Tuning an antibody against a GIY-YIG domain

The target was a small protein containing a GIY-YIG domain, a fold common among nucleases. Its site spanned strands, neighbouring loops and helices, and the C-terminal tail. The binder was an antibody Fv. All structures and binding outcomes here were computer predictions, not measurements.

Target sequence: MTDHVVYVLECADGSLYTGYTTDLDRRVAEHNAGSGAKYTRARTPVEVVYREHYDSRSTAMSREYEIKQHSRAEKERLVGLE

Starting antibody: VH: EVQLVESGGGLVQPGGSLRLSCAASEFTFDILQMSWVRQAPGKGLEWVSVIGLVGTTYYADSVKGRFTISRDNSKNTLYLQMNSLRAEDTGVYYCARILLRKFPYWGQGTLVTVSS VL: DIQMTQSPSSLSASVGDRVTITCQASQDSSYHLNWYQQKPGKAPKLLIFDASRLRTGVPSRFSASGSGTDFTFTISSLQPEDIATYYCHQALIGTYTFGQGTRLEIK

Computed backbone of the complex, before any changes:
Amino acid sequence: MTDHVVYVLECADGSLYTGYTTDLDRRVAEHNAGSGAKYTRARTPVEVVYREHYDSRSTAMSREYEIKQHSRAEKERLVGLE
Amino acid sequence: EVQLVESGGGLVQPGGSLRLSCAASEFTFDILQMSWVRQAPGKGLEWVSVIGLVGTTYYADSVKGRFTISRDNSKNTLYLQMNSLRAEDTGVYYCARILLRKFPYWGQGTLVTVSS
Amino acid sequence: DIQMTQSPSSLSASVGDRVTITCQASQDSSYHLNWYQQKPGKAPKLLIFDASRLRTGVPSRFSASGSGTDFTFTISSLQPEDIATYYCHQALIGTYTFGQGTRLEIK
């Protein structure tokens, strides 16, 4: 029932940010309004470039952690550039 | 493997309308930023429009108010509704996937001819 | 209003020649500049992204460099299959501008 979303944003400076939410549209609006994470606050506007859906918070948060450990090159592969 | 196939091109009179479609073969279509890029005969590439994941749209000044980009994620399909067509809109229209501000994947193009 | 100026607009060269194409942006692109190849009757193909990074599978004879407003694309030894039009492409936030293209032919 609850949709757990792990997502990746491209920030204004081209950097990539990984996050977790249960409502991606709301969370992206928060990021772009400057009410999101400290990292993205200085780097708006942001755009979603990747997401995964899970039925479980624990599974989603584990995946978020895994993606956060990715190098830039690994994230580029994940989003489909390479 | 990403495949993009455009359709809906054809001959239309000035002032007319045409709707282009782009079918995508990717299950993750709903997260893709998508674009239309056109090329007049013998001319260079001209960006037309972009649609982002959350439905944000951008248009080149030359088409604002006349063209509407949209998508139907349940059908993995991107659309371009073209109204009030002009002779200068003639060209091949490519569907393209945007990743990290690049166009790594393109369709084969569909020809639009606007002529009396 | 962003403009991309490619030079030359056309070029004729022999197999084995070194080919150089330049692209000048009207605004600072940093390294957010990409290069595409378009063969006749085909869709464009991304070769080099972020000013100098070669896409997987692109032959090593292709290279590029530059930052800011001035960018260079090079084919170190021209091959017959390199006949194409080459485009630079500036990718700033919300703006996608292509250069006018450089048509490359073999003598």

Numbering ran sequentially along each chain, not by an antibody scheme. Initially, heavy-chain CDR-H1 and CDR-H2 lay against target Val48, Tyr50 and Arg51, while CDR-H3 reached Glu10 and the stretch from Val79 to Leu81. The light chain touched target Pro45, Glu76, Leu81 and Glu82. Each candidate was made from and compared with the parent, the best design so far.

Heavy-chain Arg101→Met, in CDR-H3, was predicted to leave binding about the same. Methionine still packed against target Glu10 but lost arginine's salt bridge to it and the hydrogen bonds to the Cys11 and Ala12 backbone. Those polar contacts seemed dispensable, and the parent stayed.

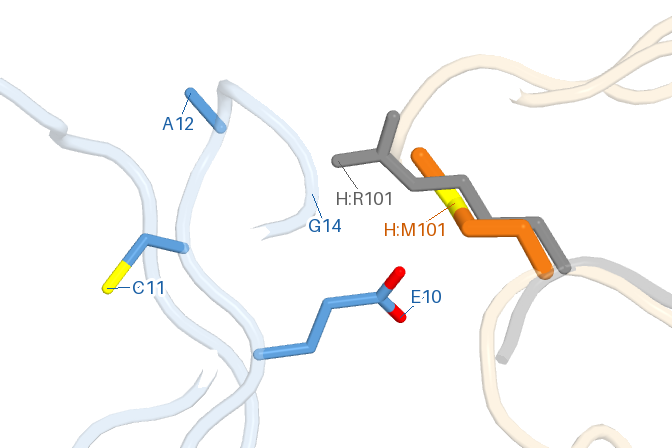
Heavy-chain Arg101→Met beside target Glu10, Cys11 and Ala12, with the old side chain gray, the new one orange and the target blue. Here and below, any dashes link polar atoms that lie close in one sampled model; the description keeps to bonds found in a majority of the models.

Next door, heavy-chain Leu100→Tyr was predicted to weaken binding greatly. Leucine had nestled against target Glu10, Val49 and Val79, whereas the tyrosine candidate could not be reliably placed on the target. A bulky ring with a polar tip probably suited this spot poorly.

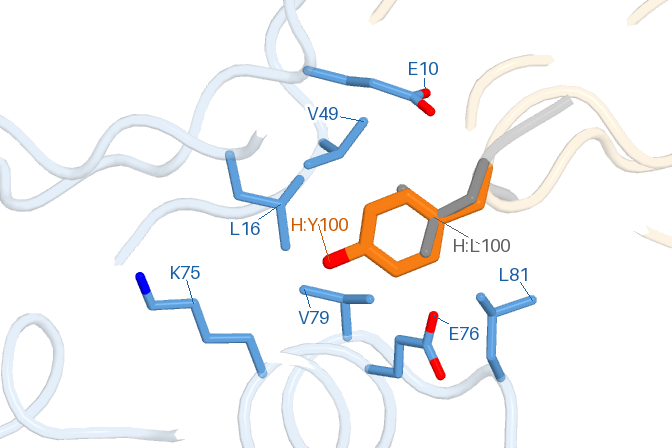
Heavy-chain Leu100→Tyr with target Glu10, Val49 and Val79.

In CDR-H2, heavy-chain Val54→Asp was expected to reduce affinity sharply. Valine had only grazed target Asp25, and with aspartate no dependable binding arrangement emerged. Repulsion between neighbouring carboxylates was a plausible cause.

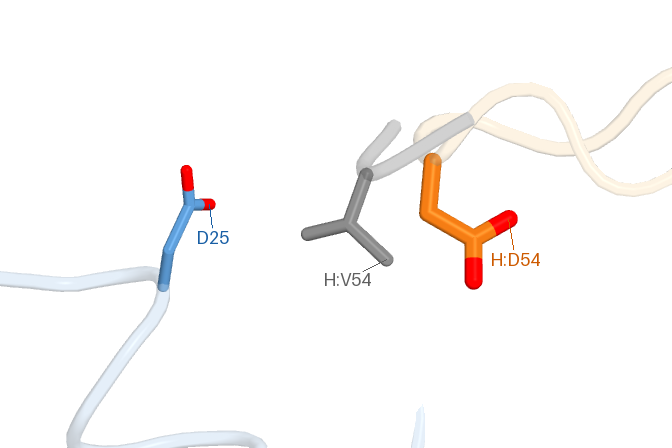
Heavy-chain Val54→Asp near target Asp25.

With heavy-chain Val54→Ala, predicted binding hardly changed. Alanine made no lasting target contact, suggesting that valine contributed little and that aspartate had introduced a liability of its own. Valine remained.

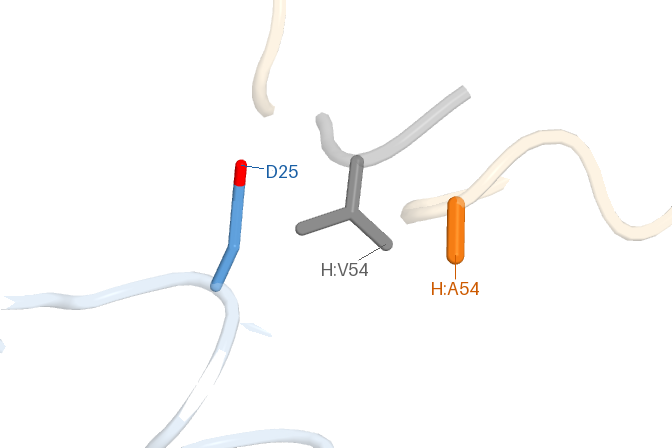
Heavy-chain Val54→Ala near target Asp25.

Heavy-chain Leu53→Ile, also in CDR-H2, was predicted to strengthen binding. Isoleucine kept leucine's packing against target Val48 and Arg51 and added Val49, while light-chain Ile93 gained contact with target Glu47. Branching nearer the backbone may have fitted this strand better. This candidate became the parent.

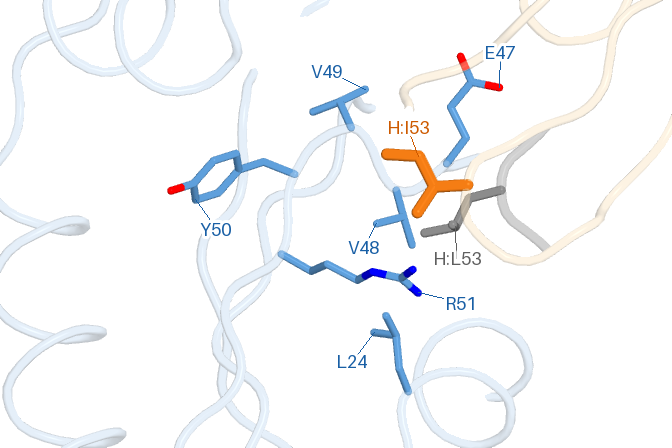
Heavy-chain Leu53→Ile against target Val48, Val49 and Arg51.

A candidate combining heavy-chain Leu32→Glu in CDR-H1 with light-chain Ile93→Leu in CDR-L3 was predicted to bind more weakly. Glutamate gave up leucine's faint contact with target Val49 and Val79. Light-chain Leu93 kept target Pro45 but lost Val46 and Glu47, and heavy-chain Arg101 lost its hydrogen bond to target Ala12. Either mutation could have been responsible.

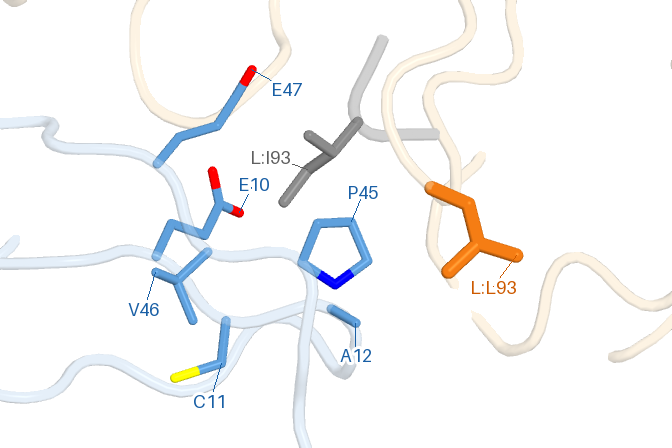
Light-chain Ile93→Leu with target Pro45, Val46 and Glu47.

Heavy-chain Gln33→Glu, in CDR-H1, was predicted to diminish binding severely. Glutamine had hydrogen-bonded to target Glu47; glutamate put a negative charge beside it instead. The side chains are almost identical in shape, so repulsion and the lost hydrogen bond probably outweighed new CDR-H3 contacts with target Val79 to Leu81.

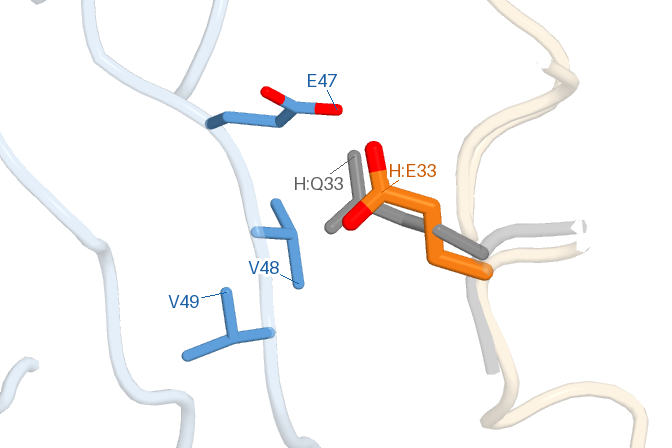
Heavy-chain Gln33→Glu beside target Glu47.

Together, light-chain His32→Phe in CDR-L1 and Arg55→Tyr in CDR-L2 were expected to enhance affinity. Histidine had skimmed the target's Ala12 to Gly14 turn, whereas phenylalanine packed against Asp13 and Gly14, where the lack of a glycine side chain can let a ring lie close. Position 55 traded a glancing contact with target Glu82 for one with Leu81, and heavy-chain Leu100 gained target Glu76. The credit could not be divided, and both mutations entered the parent.

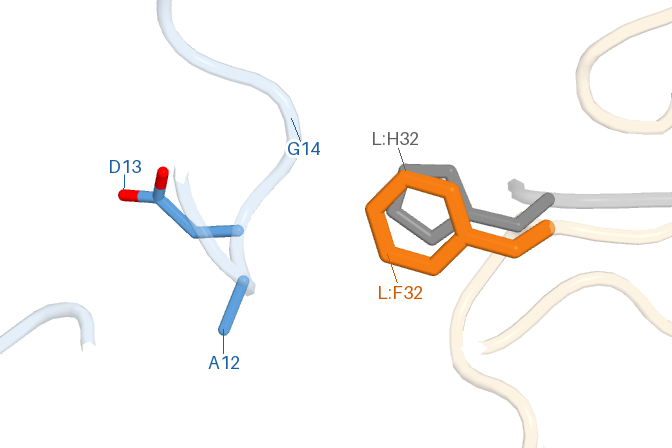
Light-chain His32→Phe with target Ala12, Asp13 and Gly14.

Heavy-chain Pro104→Leu, in CDR-H3, made little difference to predicted binding. Proline had no persistent contact, and leucine merely brushed target Gly80 and Leu81. Heavy-chain Leu99 gained target Val79, but its neighbours Leu100 and Lys102 lost target Glu76 and Leu81, respectively. These shifts may have cancelled, and proline stayed.

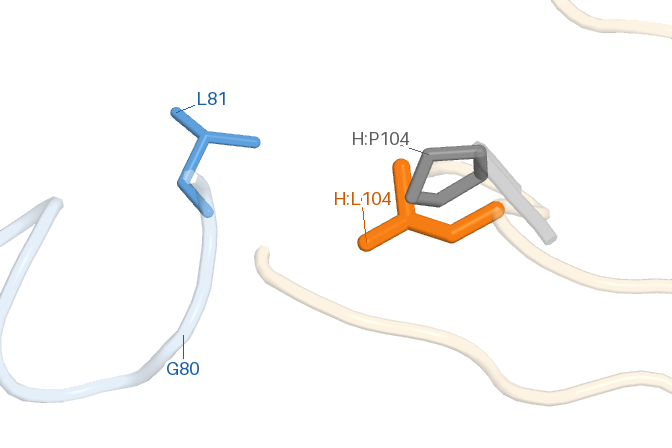
Heavy-chain Pro104→Leu near target Gly80 and Leu81.

The heavy-chain Leu100→Phe candidate was predicted to bind more weakly. The ring kept target Val49, Glu76 and Val79 and reached Leu16 and Leu81, but lost Glu10, while heavy-chain Lys102 came off target Leu81. Touching more residues did not help. With the tyrosine result, this suggested a space better shaped for leucine than for an aromatic ring.

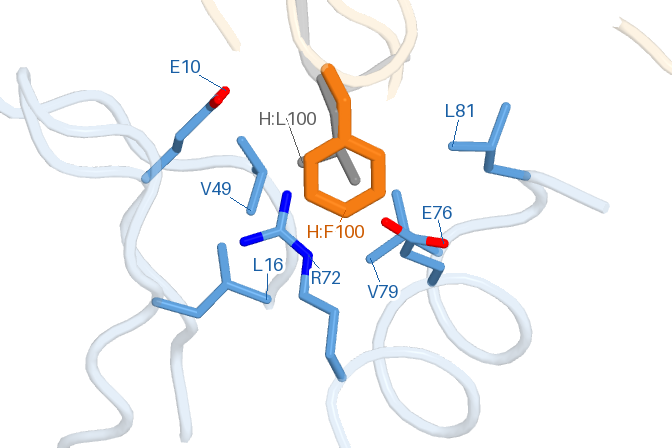
Heavy-chain Leu100→Phe among target Leu16, Val49, Glu76, Val79 and Leu81.

Pairing heavy-chain Ile53→Thr with light-chain Phe32→Leu was expected to reduce affinity. Threonine formed hydrogen bonds with target Glu47 and Val48 but stopped packing against Val49 and Arg51, and heavy-chain Gln33 lost its bond to target Glu47. Leucine only skimmed the turn that phenylalanine had covered. Poorer packing at either position could explain the result.

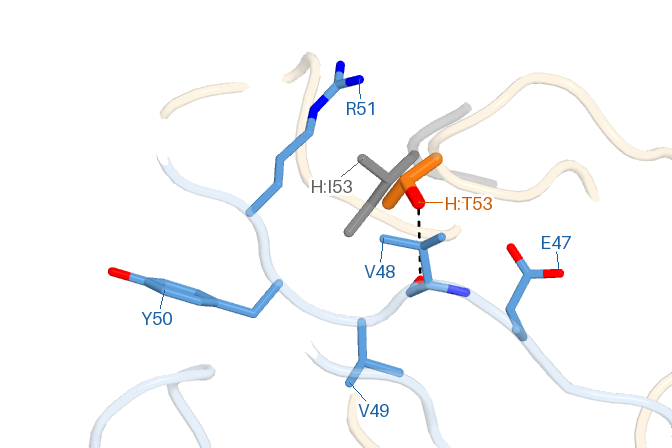
Heavy-chain Ile53→Thr along target Glu47 to Arg51.

Heavy-chain Leu100→Asn with Arg101→Asn was predicted to weaken binding drastically. Leucine had packed against target Val49 and Val79, and arginine had paired with Glu10, but this candidate had no trustworthy placement. Since methionine had been tolerated at 101, losing the hydrophobic leucine was the likelier cause, although neither asparagine was tested alone.

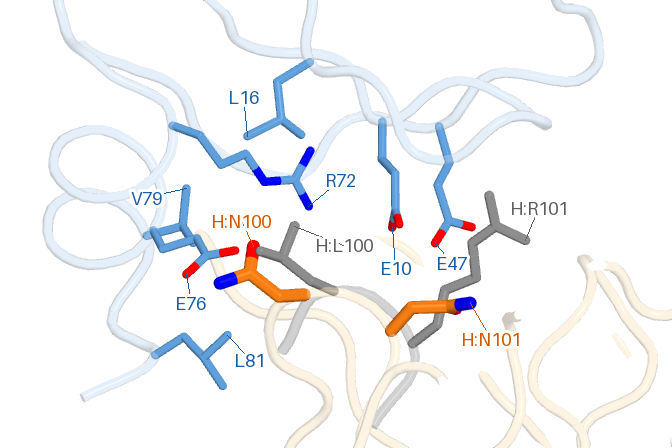
Heavy-chain Leu100→Asn and Arg101→Asn laid onto the parent's pose, with target Glu10, Glu76 and Val79.

Light-chain Phe32→Tyr was predicted to diminish binding. Tyrosine still packed against target Asp13 and Gly14 and added hydrogen bonds to their backbone, but heavy-chain Leu100 lost target Glu10. The new bonds may not have repaid the cost of stripping water from the hydroxyl, though the contacts did not settle this.

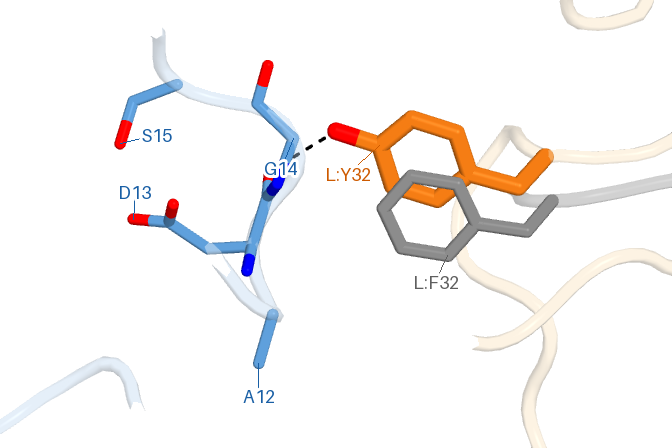
Light-chain Phe32→Tyr against target Asp13 and Gly14.

Heavy-chain Ile31→Asn, in CDR-H1, was predicted to boost binding. In the parent, isoleucine packed only against target Tyr50. Asparagine kept that contact, packed against Arg51 and hydrogen-bonded to its backbone, while heavy-chain Asp30 lost its salt bridge to that arginine. A small amide probably suited the strand's available backbone groups. This candidate became the parent.

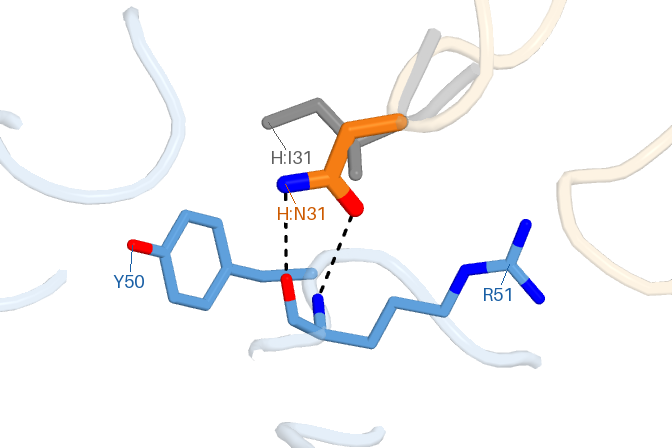
Heavy-chain Ile31→Asn beside target Tyr50 and Arg51.

Predicted affinity was essentially unchanged by heavy-chain Val54→Leu. Valine by now packed against target Leu24 and Val48, and leucine extended this to Val28. As with alanine, the size of the nonpolar side chain seemed to matter little, and valine was retained.

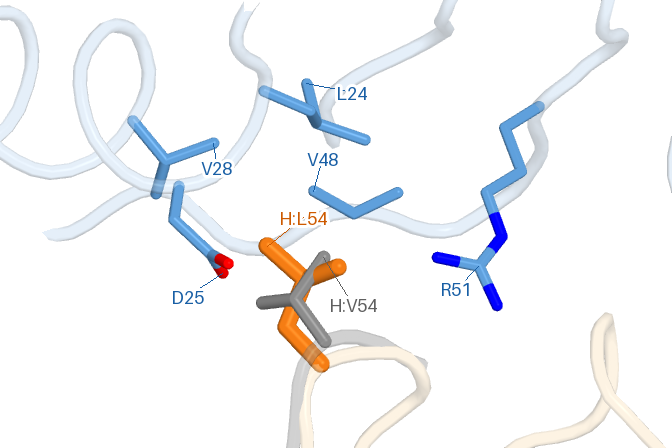
Heavy-chain Val54→Leu with target Leu24, Val28 and Val48.

Light-chain Ser29→Ile in CDR-L1 plus Gly94→Tyr in CDR-L3 was predicted to bind about as tightly as the parent. Neither residue at 29 held a target contact. Tyrosine, unlike glycine, packed against target Glu47, but heavy-chain Gln33 lost its hydrogen bond there and light-chain Ile93 lost target Pro45 and Glu47. The ring apparently replaced existing contacts, and neither mutation was kept.

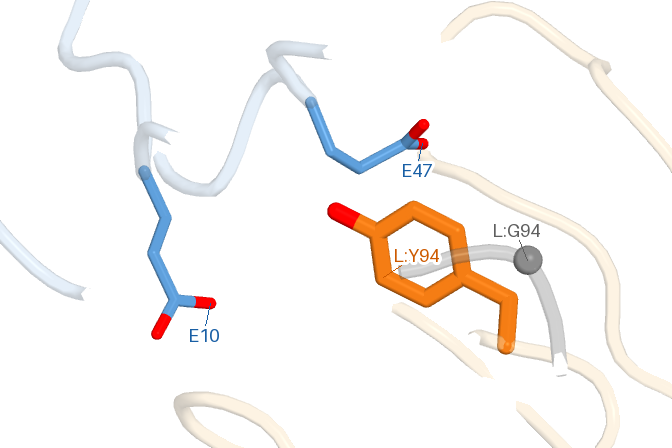
Light-chain Gly94→Tyr with target Glu10 and Glu47.

The best design carried heavy-chain Ile31→Asn and Leu53→Ile with light-chain His32→Phe and Arg55→Tyr. It was predicted to bind far more tightly than the starting antibody, with a confidently modelled interface.

Final antibody: VH: EVQLVESGGGLVQPGGSLRLSCAASEFTFDNLQMSWVRQAPGKGLEWVSVIGIVGTTYYADSVKGRFTISRDNSKNTLYLQMNSLRAEDTGVYYCARILLRKFPYWGQGTLVTVSS VL: DIQMTQSPSSLSASVGDRVTITCQASQDSSYFLNWYQQKPGKAPKLLIFDASRLYTGVPSRFSASGSGTDFTFTISSLQPEDIATYYCHQALIGTYTFGQGTRLEIK

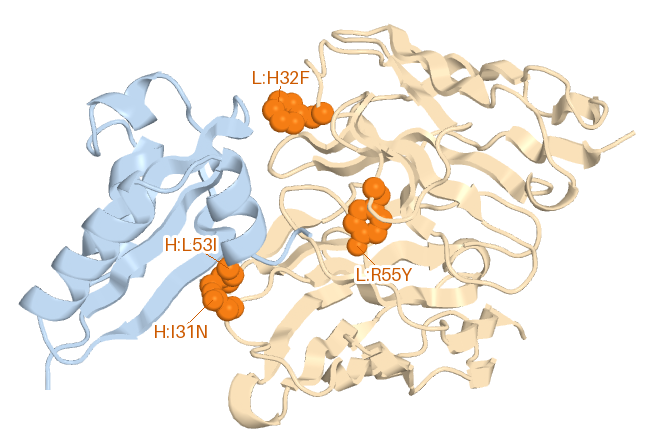
The final complex, with the target pale blue, the antibody pale orange and side chains that differ from the start as orange spheres.

Overall, the predictions favored well-fitted nonpolar side chains: leucine at heavy-chain 100 against target Val49 and Val79, isoleucine at heavy-chain 53 along target Val48 to Arg51, and phenylalanine over tyrosine at light-chain 32 against target Asp13 and Gly14. They favored neutral amides at heavy-chain 31 and 33, bonding to the target's Arg51 backbone and Glu47, respectively. Heavy-chain Leu99 and Lys102 and light-chain Phe49 covered target Leu81, and light-chain Arg53 paired with target Glu76, though none was varied. Heavy-chain 54 accepted alanine, valine or leucine, and heavy-chain 101 did without its salt bridge. The predictions disfavored acidic side chains near target Asp25 or Glu47 and aromatic rings at heavy-chain 100, and extra contacts alone did not guarantee a predicted gain.